A tyrosine sits beside a proline on a loop of our target, offering an aromatic ring and a hydroxyl group to an approaching antibody. The protein is a predicted nuclease of the RNase H fold, in the HicB family, from Gammaproteobacteria, and our sequence may be just one domain of it.

Here is the target: MNVRYSVLIRWSDGDQCYVASLSEFGPYAHTHGQTYEEALTNAKEALALLIEDTRPLPEPQTYRAGEPASRFTA

And here is the starting binder, an antibody Fv: VH: QVQLEQSGAEVKKPGSSVKVSCKASGPVLNTNYVSWVRQAPGQGLEWMGRIVPVFGWKNYAQKFQGRVTFTADKSTATSYMELRSLKSEDTAVYYCARHDMSDNHLDNTVWGLGTTVTVSS VL: DIVMTQSPLSLPVIPGEPASISCRSSQSLVDFEGYNYLDWYLQKPGQSPQLLIYLASNRASGVPDRFSGSGSGTDFTLTISRVEAEDVGVYYCLQSIYPKSHTFGGGTKLEIK

Predicted complex (target, then binder):
Amino acid sequence: MNVRYSVLIRWSDGDQCYVASLSEFGPYAHTHGQTYEEALTNAKEALALLIEDTRPLPEPQTYRAGEPASRFTA
Amino acid sequence: QVQLEQSGAEVKKPGSSVKVSCKASGPVLNTNYVSWVRQAPGQGLEWMGRIVPVFGWKNYAQKFQGRVTFTADKSTATSYMELRSLKSEDTAVYYCARHDMSDNHLDNTVWGLGTTVTVSS
Amino acid sequence: DIVMTQSPLSLPVIPGEPASISCRSSQSLVDFEGYNYLDWYLQKPGQSPQLLIYLASNRASGVPDRFSGSGSGTDFTLTISRVEAEDVGVYYCLQSIYPKSHTFGGGTKLEIK
Repeated sequence: MNVRYSVLIRWSDGDQCYVASLSEFGPYAHTHGQTYEEALTNAKEALALLIEDTRPLPEPQTYRAGEPASRFTA
Repeated sequence: QVQLEQSGAEVKKPGSSVKVSCKASGPVLNTNYVSWVRQAPGQGLEWMGRIVPVFGWKNYAQKFQGRVTFTADKSTATSYMELRSLKSEDTAVYYCARHDMSDNHLDNTVWGLGTTVTVSS
Repeated sequence: DIVMTQSPLSLPVIPGEPASISCRSSQSLVDFEGYNYLDWYLQKPGQSPQLLIYLASNRASGVPDRFSGSGSGTDFTLTISRVEAEDVGVYYCLQSIYPKSHTFGGGTKLEIK
């Protein structure tokens, strides 16, 4: 069982906080925090629950060398 | 399927507080969160905020910041909304709704039947 | 806060005819992956709201295919291809692009002429 999921942390001007996206689990799977560390801690806790409660598990989007970063899509 | 059971109607005086409960019956997931929405007589829906019961993470709409508190009791699958310093403008039906974070459960949203709160002198 | 504006306020229809309801947001609801965080709800008379459409265009489970959602960014439309008597109620859009702040539109009352 592969559970090596990604976390993407970005600042949100609308929420005035960092938002951590768990995109393999869909567009509503996110947490937030006032620091990178808080957002990441919350994301790891949410991820543990998502892994426990989601069936079937989505395929992890792992790093692949030479692949462009998603922020460059237009 | 999860069903949401809300506490009964309340009549309150201005300046007091009200605490509405929302109990889930049936299978709940730890990835669920609960939103609170109110509807004044003849008016539209107004989002009040949300809570993630497992973690106690809360977000309050700015209008209610300082007057509302969400809590949850994971052992009874019950969420609570307390609104303080009540005014006549707070007369409304108060709904809870249960949602999920995951794509697999996005359309598992369930609403309670509402709790009527009347604030009158 | 994001302001959500619905039109029309009231929509009288003849059964069997199409209906369209507009929802506009004061800010874009599309994220970096192209998802539009706009949901549609129906509140039938005397009932709790029920989810019709999520993420602008996806029908919730059990929703008839005469309901469809379209639009992107700031402009969204709910379309009912053939209105039935059971479709009477108030329709609300909801934006959820920011985890900490959600906003309903003001509502559109659909009623039979």

All the structures and outcomes we will discuss come from a structural model, so they are plausible predictions that nobody has verified by measurement. Binder residues carry H: or L: for the heavy or light chain, numbered sequentially along each, and target residues have no prefix.

Our tyrosine is Tyr28, and the light chain gathers around it and Pro27. The light chain's third loop, CDR-L3, reaches Asp15, while CDR-H1 and CDR-H2 lie against the helical stretch from Asn42 to Asp53. Each mutant is made from, and compared with, the best design so far, which we will call the incumbent.

We begin with leucine in place of L:Phe32, and the ranking stays about the same. This CDR-L1 phenylalanine only grazes Arg10 on a target strand. Leucine grazes Arg10 and Arg71, so one marginal hydrophobic contact gives way to another, and we keep the starting design.

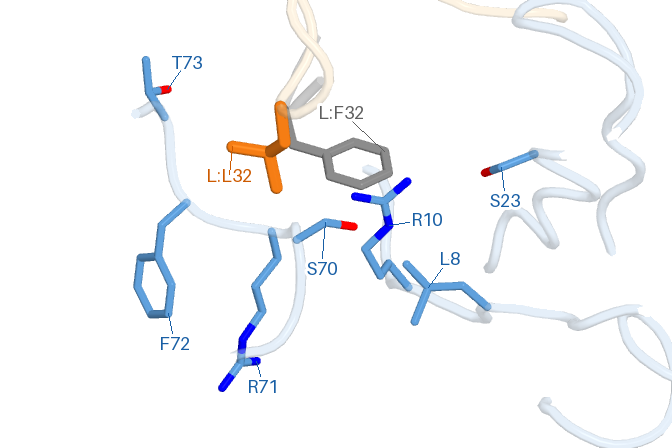
Leucine in place of L:Phe32 near Arg10 and Arg71, with the old side chain in gray, the new one in orange and target residues in blue. Each close-up shows one of several predicted models, with close polar atoms joined by dashes; the description keeps to bonds found in a majority of the models.

Tryptophan in place of L:Phe32 also leaves predicted affinity essentially unchanged. The larger ring settles against Leu8 and Arg10, but the fuller contact earns nothing, perhaps because this patch is peripheral. Phenylalanine stays.

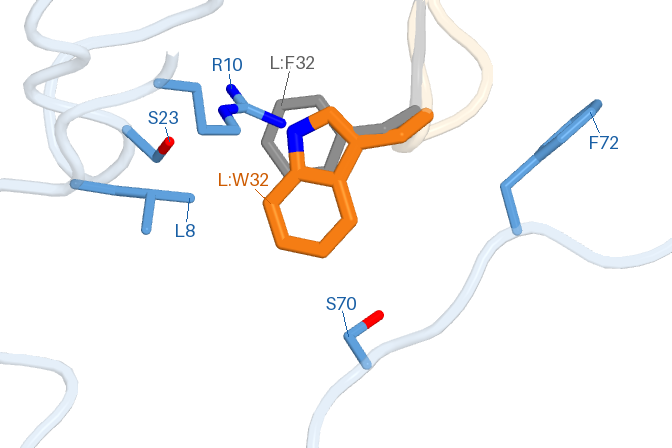
Tryptophan in place of L:Phe32, with Leu8 and Arg10.

Now take lysine in place of H:Asn59 together with threonine in place of H:Ser102: this mutant ranks lower. In CDR-H2, the lysine turns a faint contact with His32 into a hydrogen bond. In CDR-H3, threonine skims Phe25, Leu50 and Thr54, just as serine does. Elsewhere some contacts form, while H:Leu29 loses Asp53 and H:Thr31 loses Leu49. That loosening along the helix may matter, but we cannot blame either replacement alone, and both are dropped.

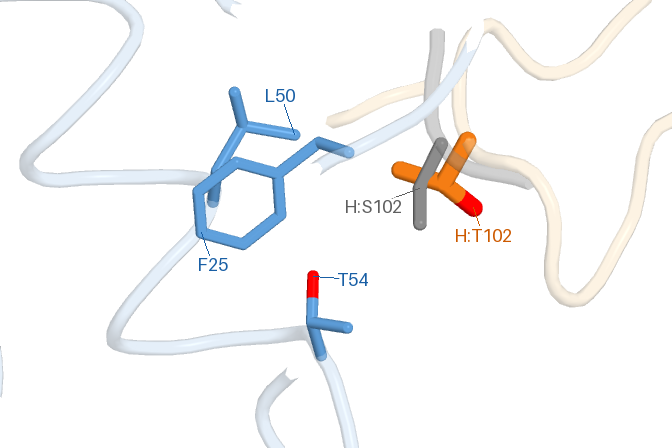
Threonine in place of H:Ser102, with Phe25, Leu50 and Thr54.

With proline in place of H:Leu29 and lysine in place of H:Asn30, predicted affinity rises. Both sit in CDR-H1. The lysine preserves the asparagine's contact with Leu49 and its backbone hydrogen bond to Asp53, and adds a salt bridge to Glu52. Proline touches Asp53 less than leucine does, though it may stiffen the loop. A positive charge makes sense beside this acidic helix, but the credit belongs to the pair, which goes forward in the new incumbent.

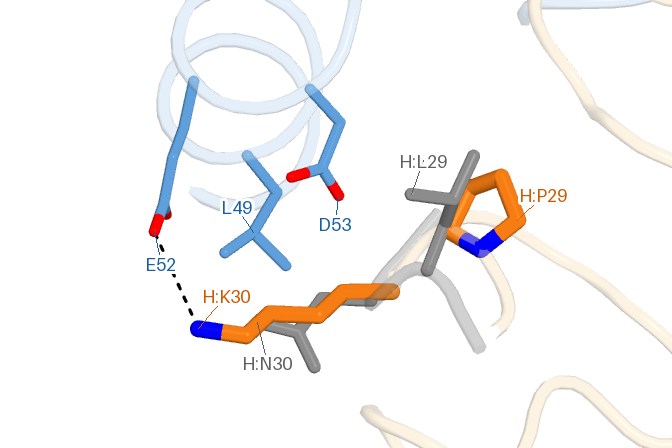
Proline in place of H:Leu29 and lysine in place of H:Asn30, with Leu49, Glu52 and Asp53.

Serine in place of L:Tyr98 is predicted to impair binding. The tyrosine, in CDR-L3, rests against Gly14 and Asp15. Serine offers Asp15 a hydrogen bond instead, but L:Pro99 loses contact with His30, and L:Lys100 loses the bond from its backbone to Asp15. The cost may lie in that disturbance of the neighbours. We keep tyrosine.

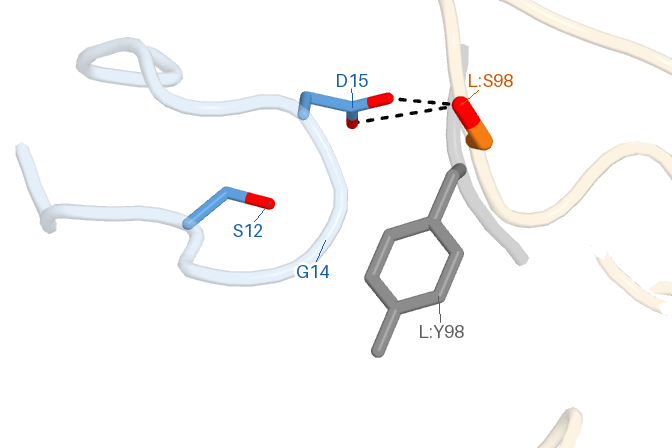
Serine in place of L:Tyr98, with Ser12, Gly14 and Asp15.

Glutamate in place of H:Phe55 makes no real difference to the ranking. The CDR-H2 phenylalanine covers Glu45, Ala46 and Leu49. Glutamate still touches Glu45 and Leu49, but brings its negative charge close to that of Glu45, which should be unfavorable. Added contacts from H:Trp57 and H:Lys30 along the helix may compensate. The incumbent stands.

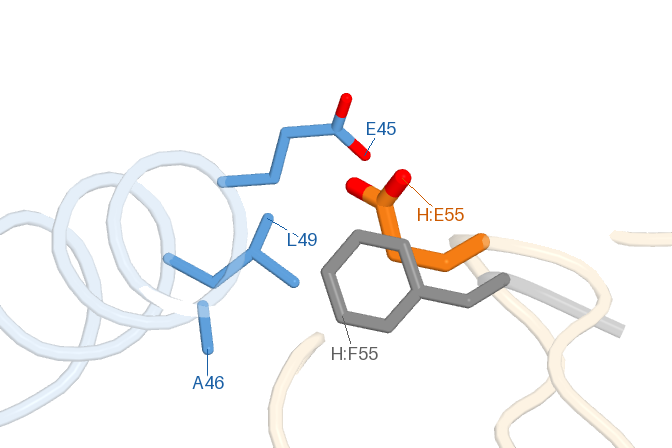
Glutamate in place of H:Phe55, with Glu45, Ala46 and Leu49.

For glutamine in place of L:Glu33, predicted affinity holds steady. Both acid and amide form a hydrogen bond from CDR-L1 to Ser23, so the charge seems dispensable. H:Leu106 slips off Tyr28 without evident cost, and we retain glutamate.

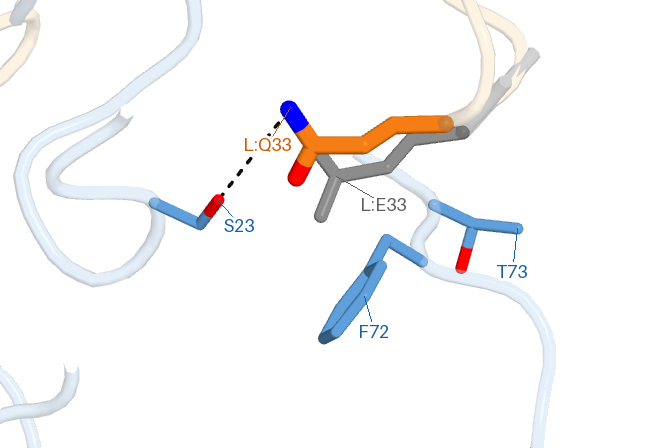
Glutamine in place of L:Glu33, with Ser23, Phe72 and Thr73.

Methionine in place of L:Ser96 ranks level with the incumbent. From CDR-L3, serine hardly reaches Tyr28, whereas the long, flexible methionine lies against it. The contacts do not explain why this brings no gain, and the replacement is set aside.

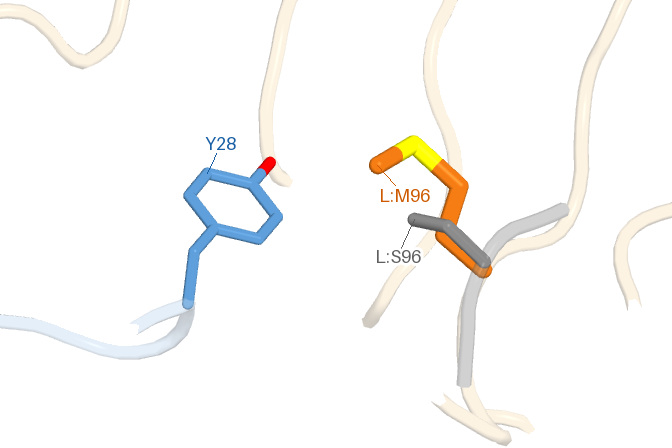
Methionine in place of L:Ser96, with Tyr28.

With tryptophan in place of L:Tyr35, predicted binding is much as before. Either CDR-L1 ring leans on Pro27. Aromatic faces suit proline, but the larger one finds no additional partner, so tyrosine remains.

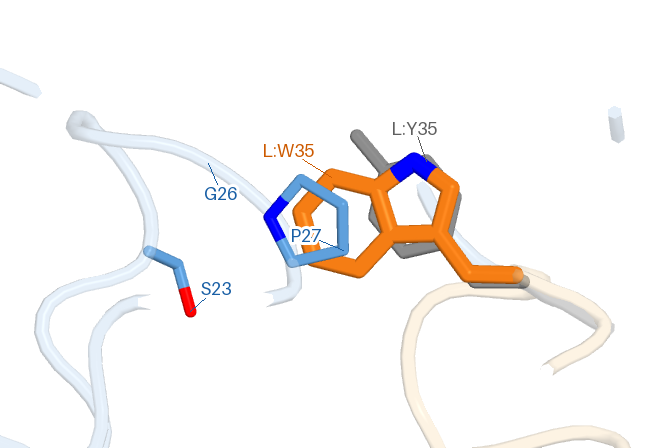
Tryptophan in place of L:Tyr35, with Ser23, Gly26 and Pro27.

Isoleucine in place of L:Pro99 is predicted to improve binding. Proline touches His30, while isoleucine nestles against Val19 and His32 on the target's strands, and L:Lys100 gives up its own contact with His32. There is a backbone lesson here too. Proline has no amide hydrogen to donate, but isoleucine does, and its backbone now forms a hydrogen bond to Asp15. That bond and the branched hydrophobic side chain probably both help. This mutant becomes the incumbent.

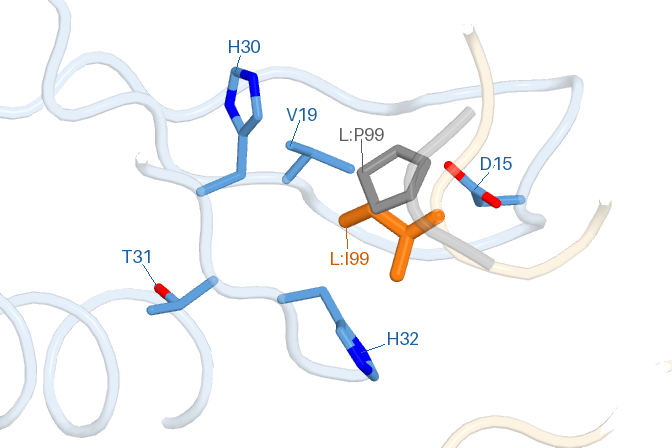
Isoleucine in place of L:Pro99, with Asp15, Val19, His30 and His32.

When we put serine in place of H:Trp57 and serine in place of L:Tyr35, predicted affinity falls. The CDR-H2 tryptophan spans Thr31, Asn42 and Ala46, and serine there holds no lasting contact. The light-chain serine still touches Pro27. L:Asp39 gains a hydrogen bond to Tyr28, but CDR-H3 loses bonds to Thr54 and the Arg55 backbone, along with a contact to Pro27. Losing the tryptophan is the likelier cause, although this pair cannot establish it. Both aromatics stay.

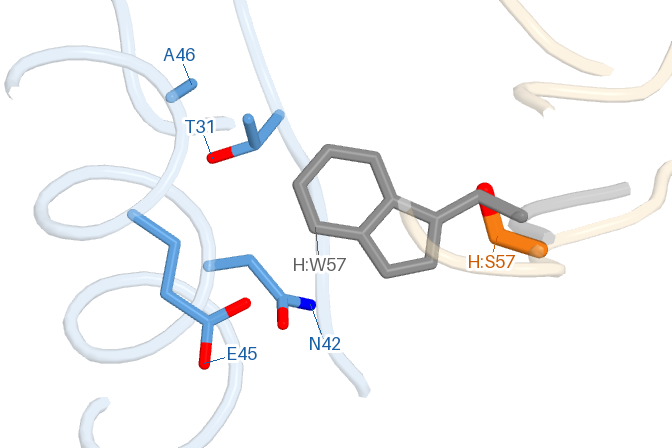
Serine in place of H:Trp57, with Thr31, Asn42, Glu45 and Ala46.

Serine in place of L:Lys100 leaves the ranking about where it is. Lysine lies along Asp15 and forms hydrogen bonds with it, including one from its own backbone. Serine preserves that backbone bond and also bonds to Asp15 through its hydroxyl. A positive charge appears unnecessary, even beside an aspartate, but with nothing gained we keep lysine.

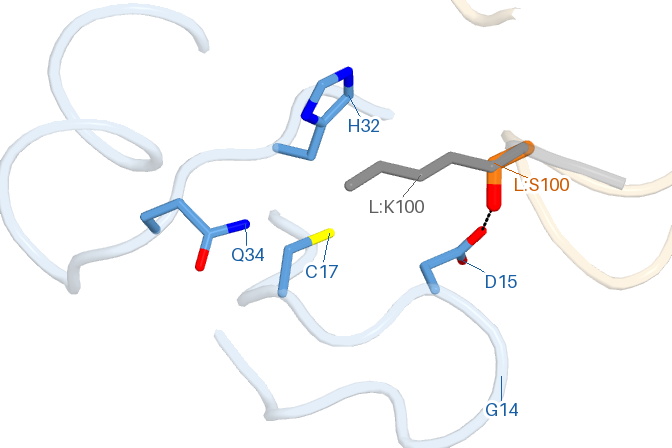
Serine in place of L:Lys100, with Gly14, Asp15 and Cys17.

Isoleucine in place of H:Leu106, combined with tyrosine in place of L:Phe32, has no clear effect on predicted affinity. In CDR-H3, isoleucine keeps the leucine's contact with Tyr28 but loses Pro27. The phenylalanine by now touches Leu8, Arg10 and Ser70. Tyrosine lets go of Ser70 and adds hydrogen bonds to Arg10, Ser21 and Ser23. The changes might cancel, or both might matter little, and neither is carried forward.

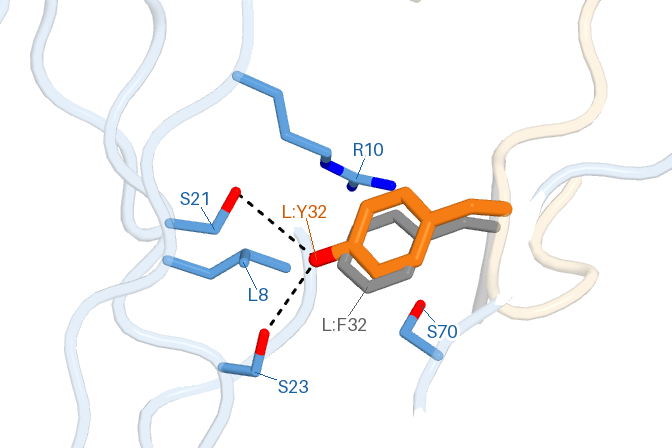
Tyrosine in place of L:Phe32, with Leu8, Arg10, Ser21 and Ser23.

The mutant with glutamine in place of H:His99 ranks higher. This CDR-H3 histidine has no consistent contact with the target, whereas the more flexible glutamine reaches Tyr28. CDR-H1 also draws in: H:Pro29 rests against Asp53, and H:Thr31 bonds to Asp53 through both backbone and side chain. The benefit may therefore come partly from how the heavy chain seats as a whole. Glutamine joins the incumbent.

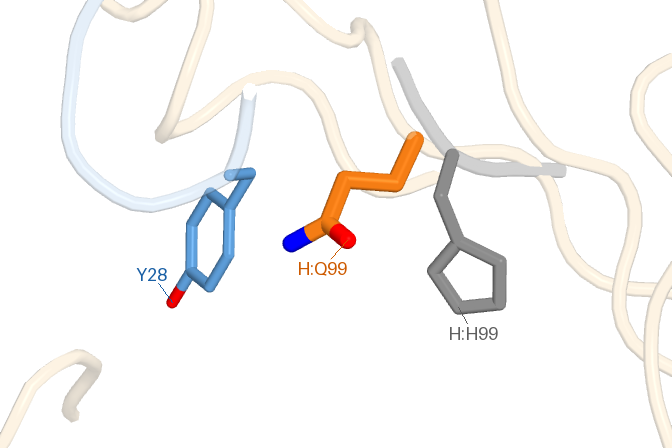
Glutamine in place of H:His99, with Tyr28.

Glycine in place of L:Tyr98 barely moves predicted affinity. The ring's contacts with Gly14 and Asp15 shrink to a glancing touch on Asp15, and H:Asn104 loses Thr54. However, L:Ile99 moves against Asp15 and L:Lys100 against Cys17. So the ring is not essential in this background. The contrast with serine may reflect how the loop adjusts, though the incumbent has also changed since then. We retain tyrosine.

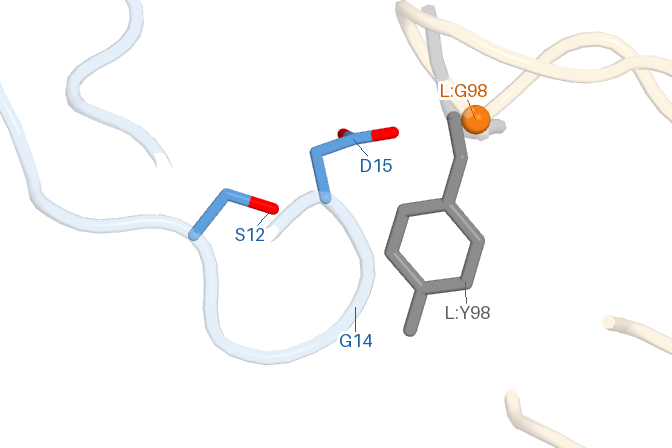
Glycine in place of L:Tyr98, with Ser12, Gly14 and Asp15.

With lysine in place of H:Ser102, the design ranks lower. In the incumbent, serine forms a hydrogen bond to Thr54, and lysine merely lies against that residue. H:Pro29 and H:Thr31 also lose their newly gained interactions with Asp53. A long, charged side chain probably fits poorly here and shifts the neighbouring loop, so serine stays.

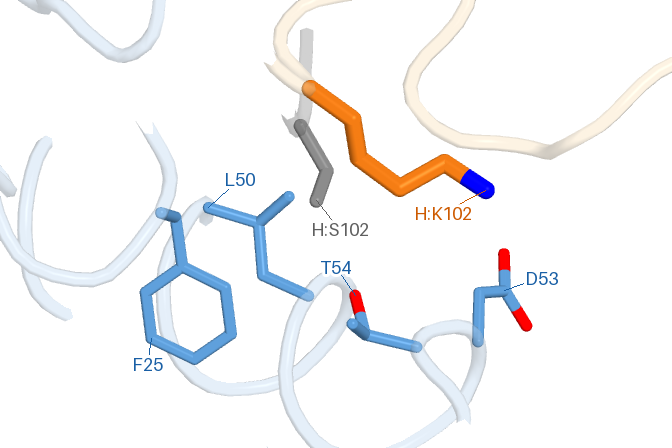
Lysine in place of H:Ser102, with Phe25, Leu50, Asp53 and Thr54.

The best design overall therefore carries H:Pro29, H:Lys30, H:Gln99 and L:Ile99. It ranks far above the starting antibody, and its interface is predicted with confidence.

Here is its sequence: VH: QVQLEQSGAEVKKPGSSVKVSCKASGPVPKTNYVSWVRQAPGQGLEWMGRIVPVFGWKNYAQKFQGRVTFTADKSTATSYMELRSLKSEDTAVYYCARQDMSDNHLDNTVWGLGTTVTVSS VL: DIVMTQSPLSLPVIPGEPASISCRSSQSLVDFEGYNYLDWYLQKPGQSPQLLIYLASNRASGVPDRFSGSGSGTDFTLTISRVEAEDVGVYYCLQSIYIKSHTFGGGTKLEIK

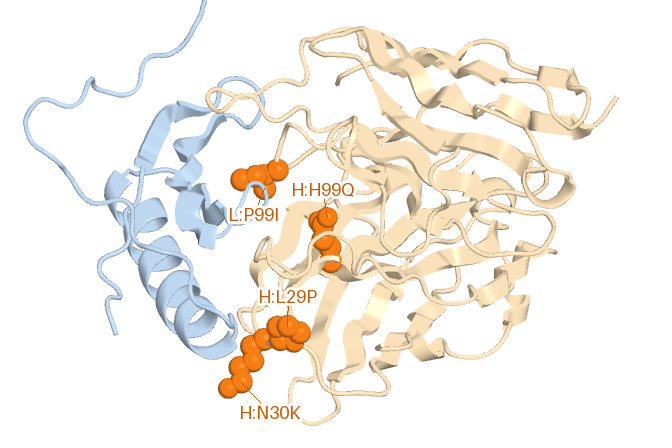
The final complex, with the target in pale blue, the binder in pale orange and the side chains that differ from the start as orange spheres.

So what does this target want? Around Pro27 and Tyr28, the predictions favor aromatic and hydrophobic neighbours such as L:Tyr35, L:Tyr37 and L:Leu55, with H:Tyr33 alongside and glutamine at H:99. Next to them, the backbones of H:Met101 and H:Asp103 pair with Ala29 and Phe25, although neither binder position was varied.

Along the helix, they favor hydrophobic cover for Ala46, Leu49 and Leu50, and hydrogen bonds from CDR-H1 to Asp53. Proline and lysine at H:29 and H:30 help as a pair, though the salt bridge to Glu52 is absent from the final model. A large aromatic at H:57 looks worth keeping, while H:55 is more tolerant. At the Asp15 loop, the predictions favor backbone hydrogen bonds from L:99 and L:100, with a branched hydrophobic side chain at L:99 facing Val19 and His32.

They argue against proline at L:99, serine at L:98, removing the H:57 and L:35 rings together, and replacing the small, polar H:Ser102 with lysine. Extra bulk at L:32, L:35 or L:96 brings no predicted gain, and an added hydrogen bond is a poor guide when neighbouring contacts are lost along the way.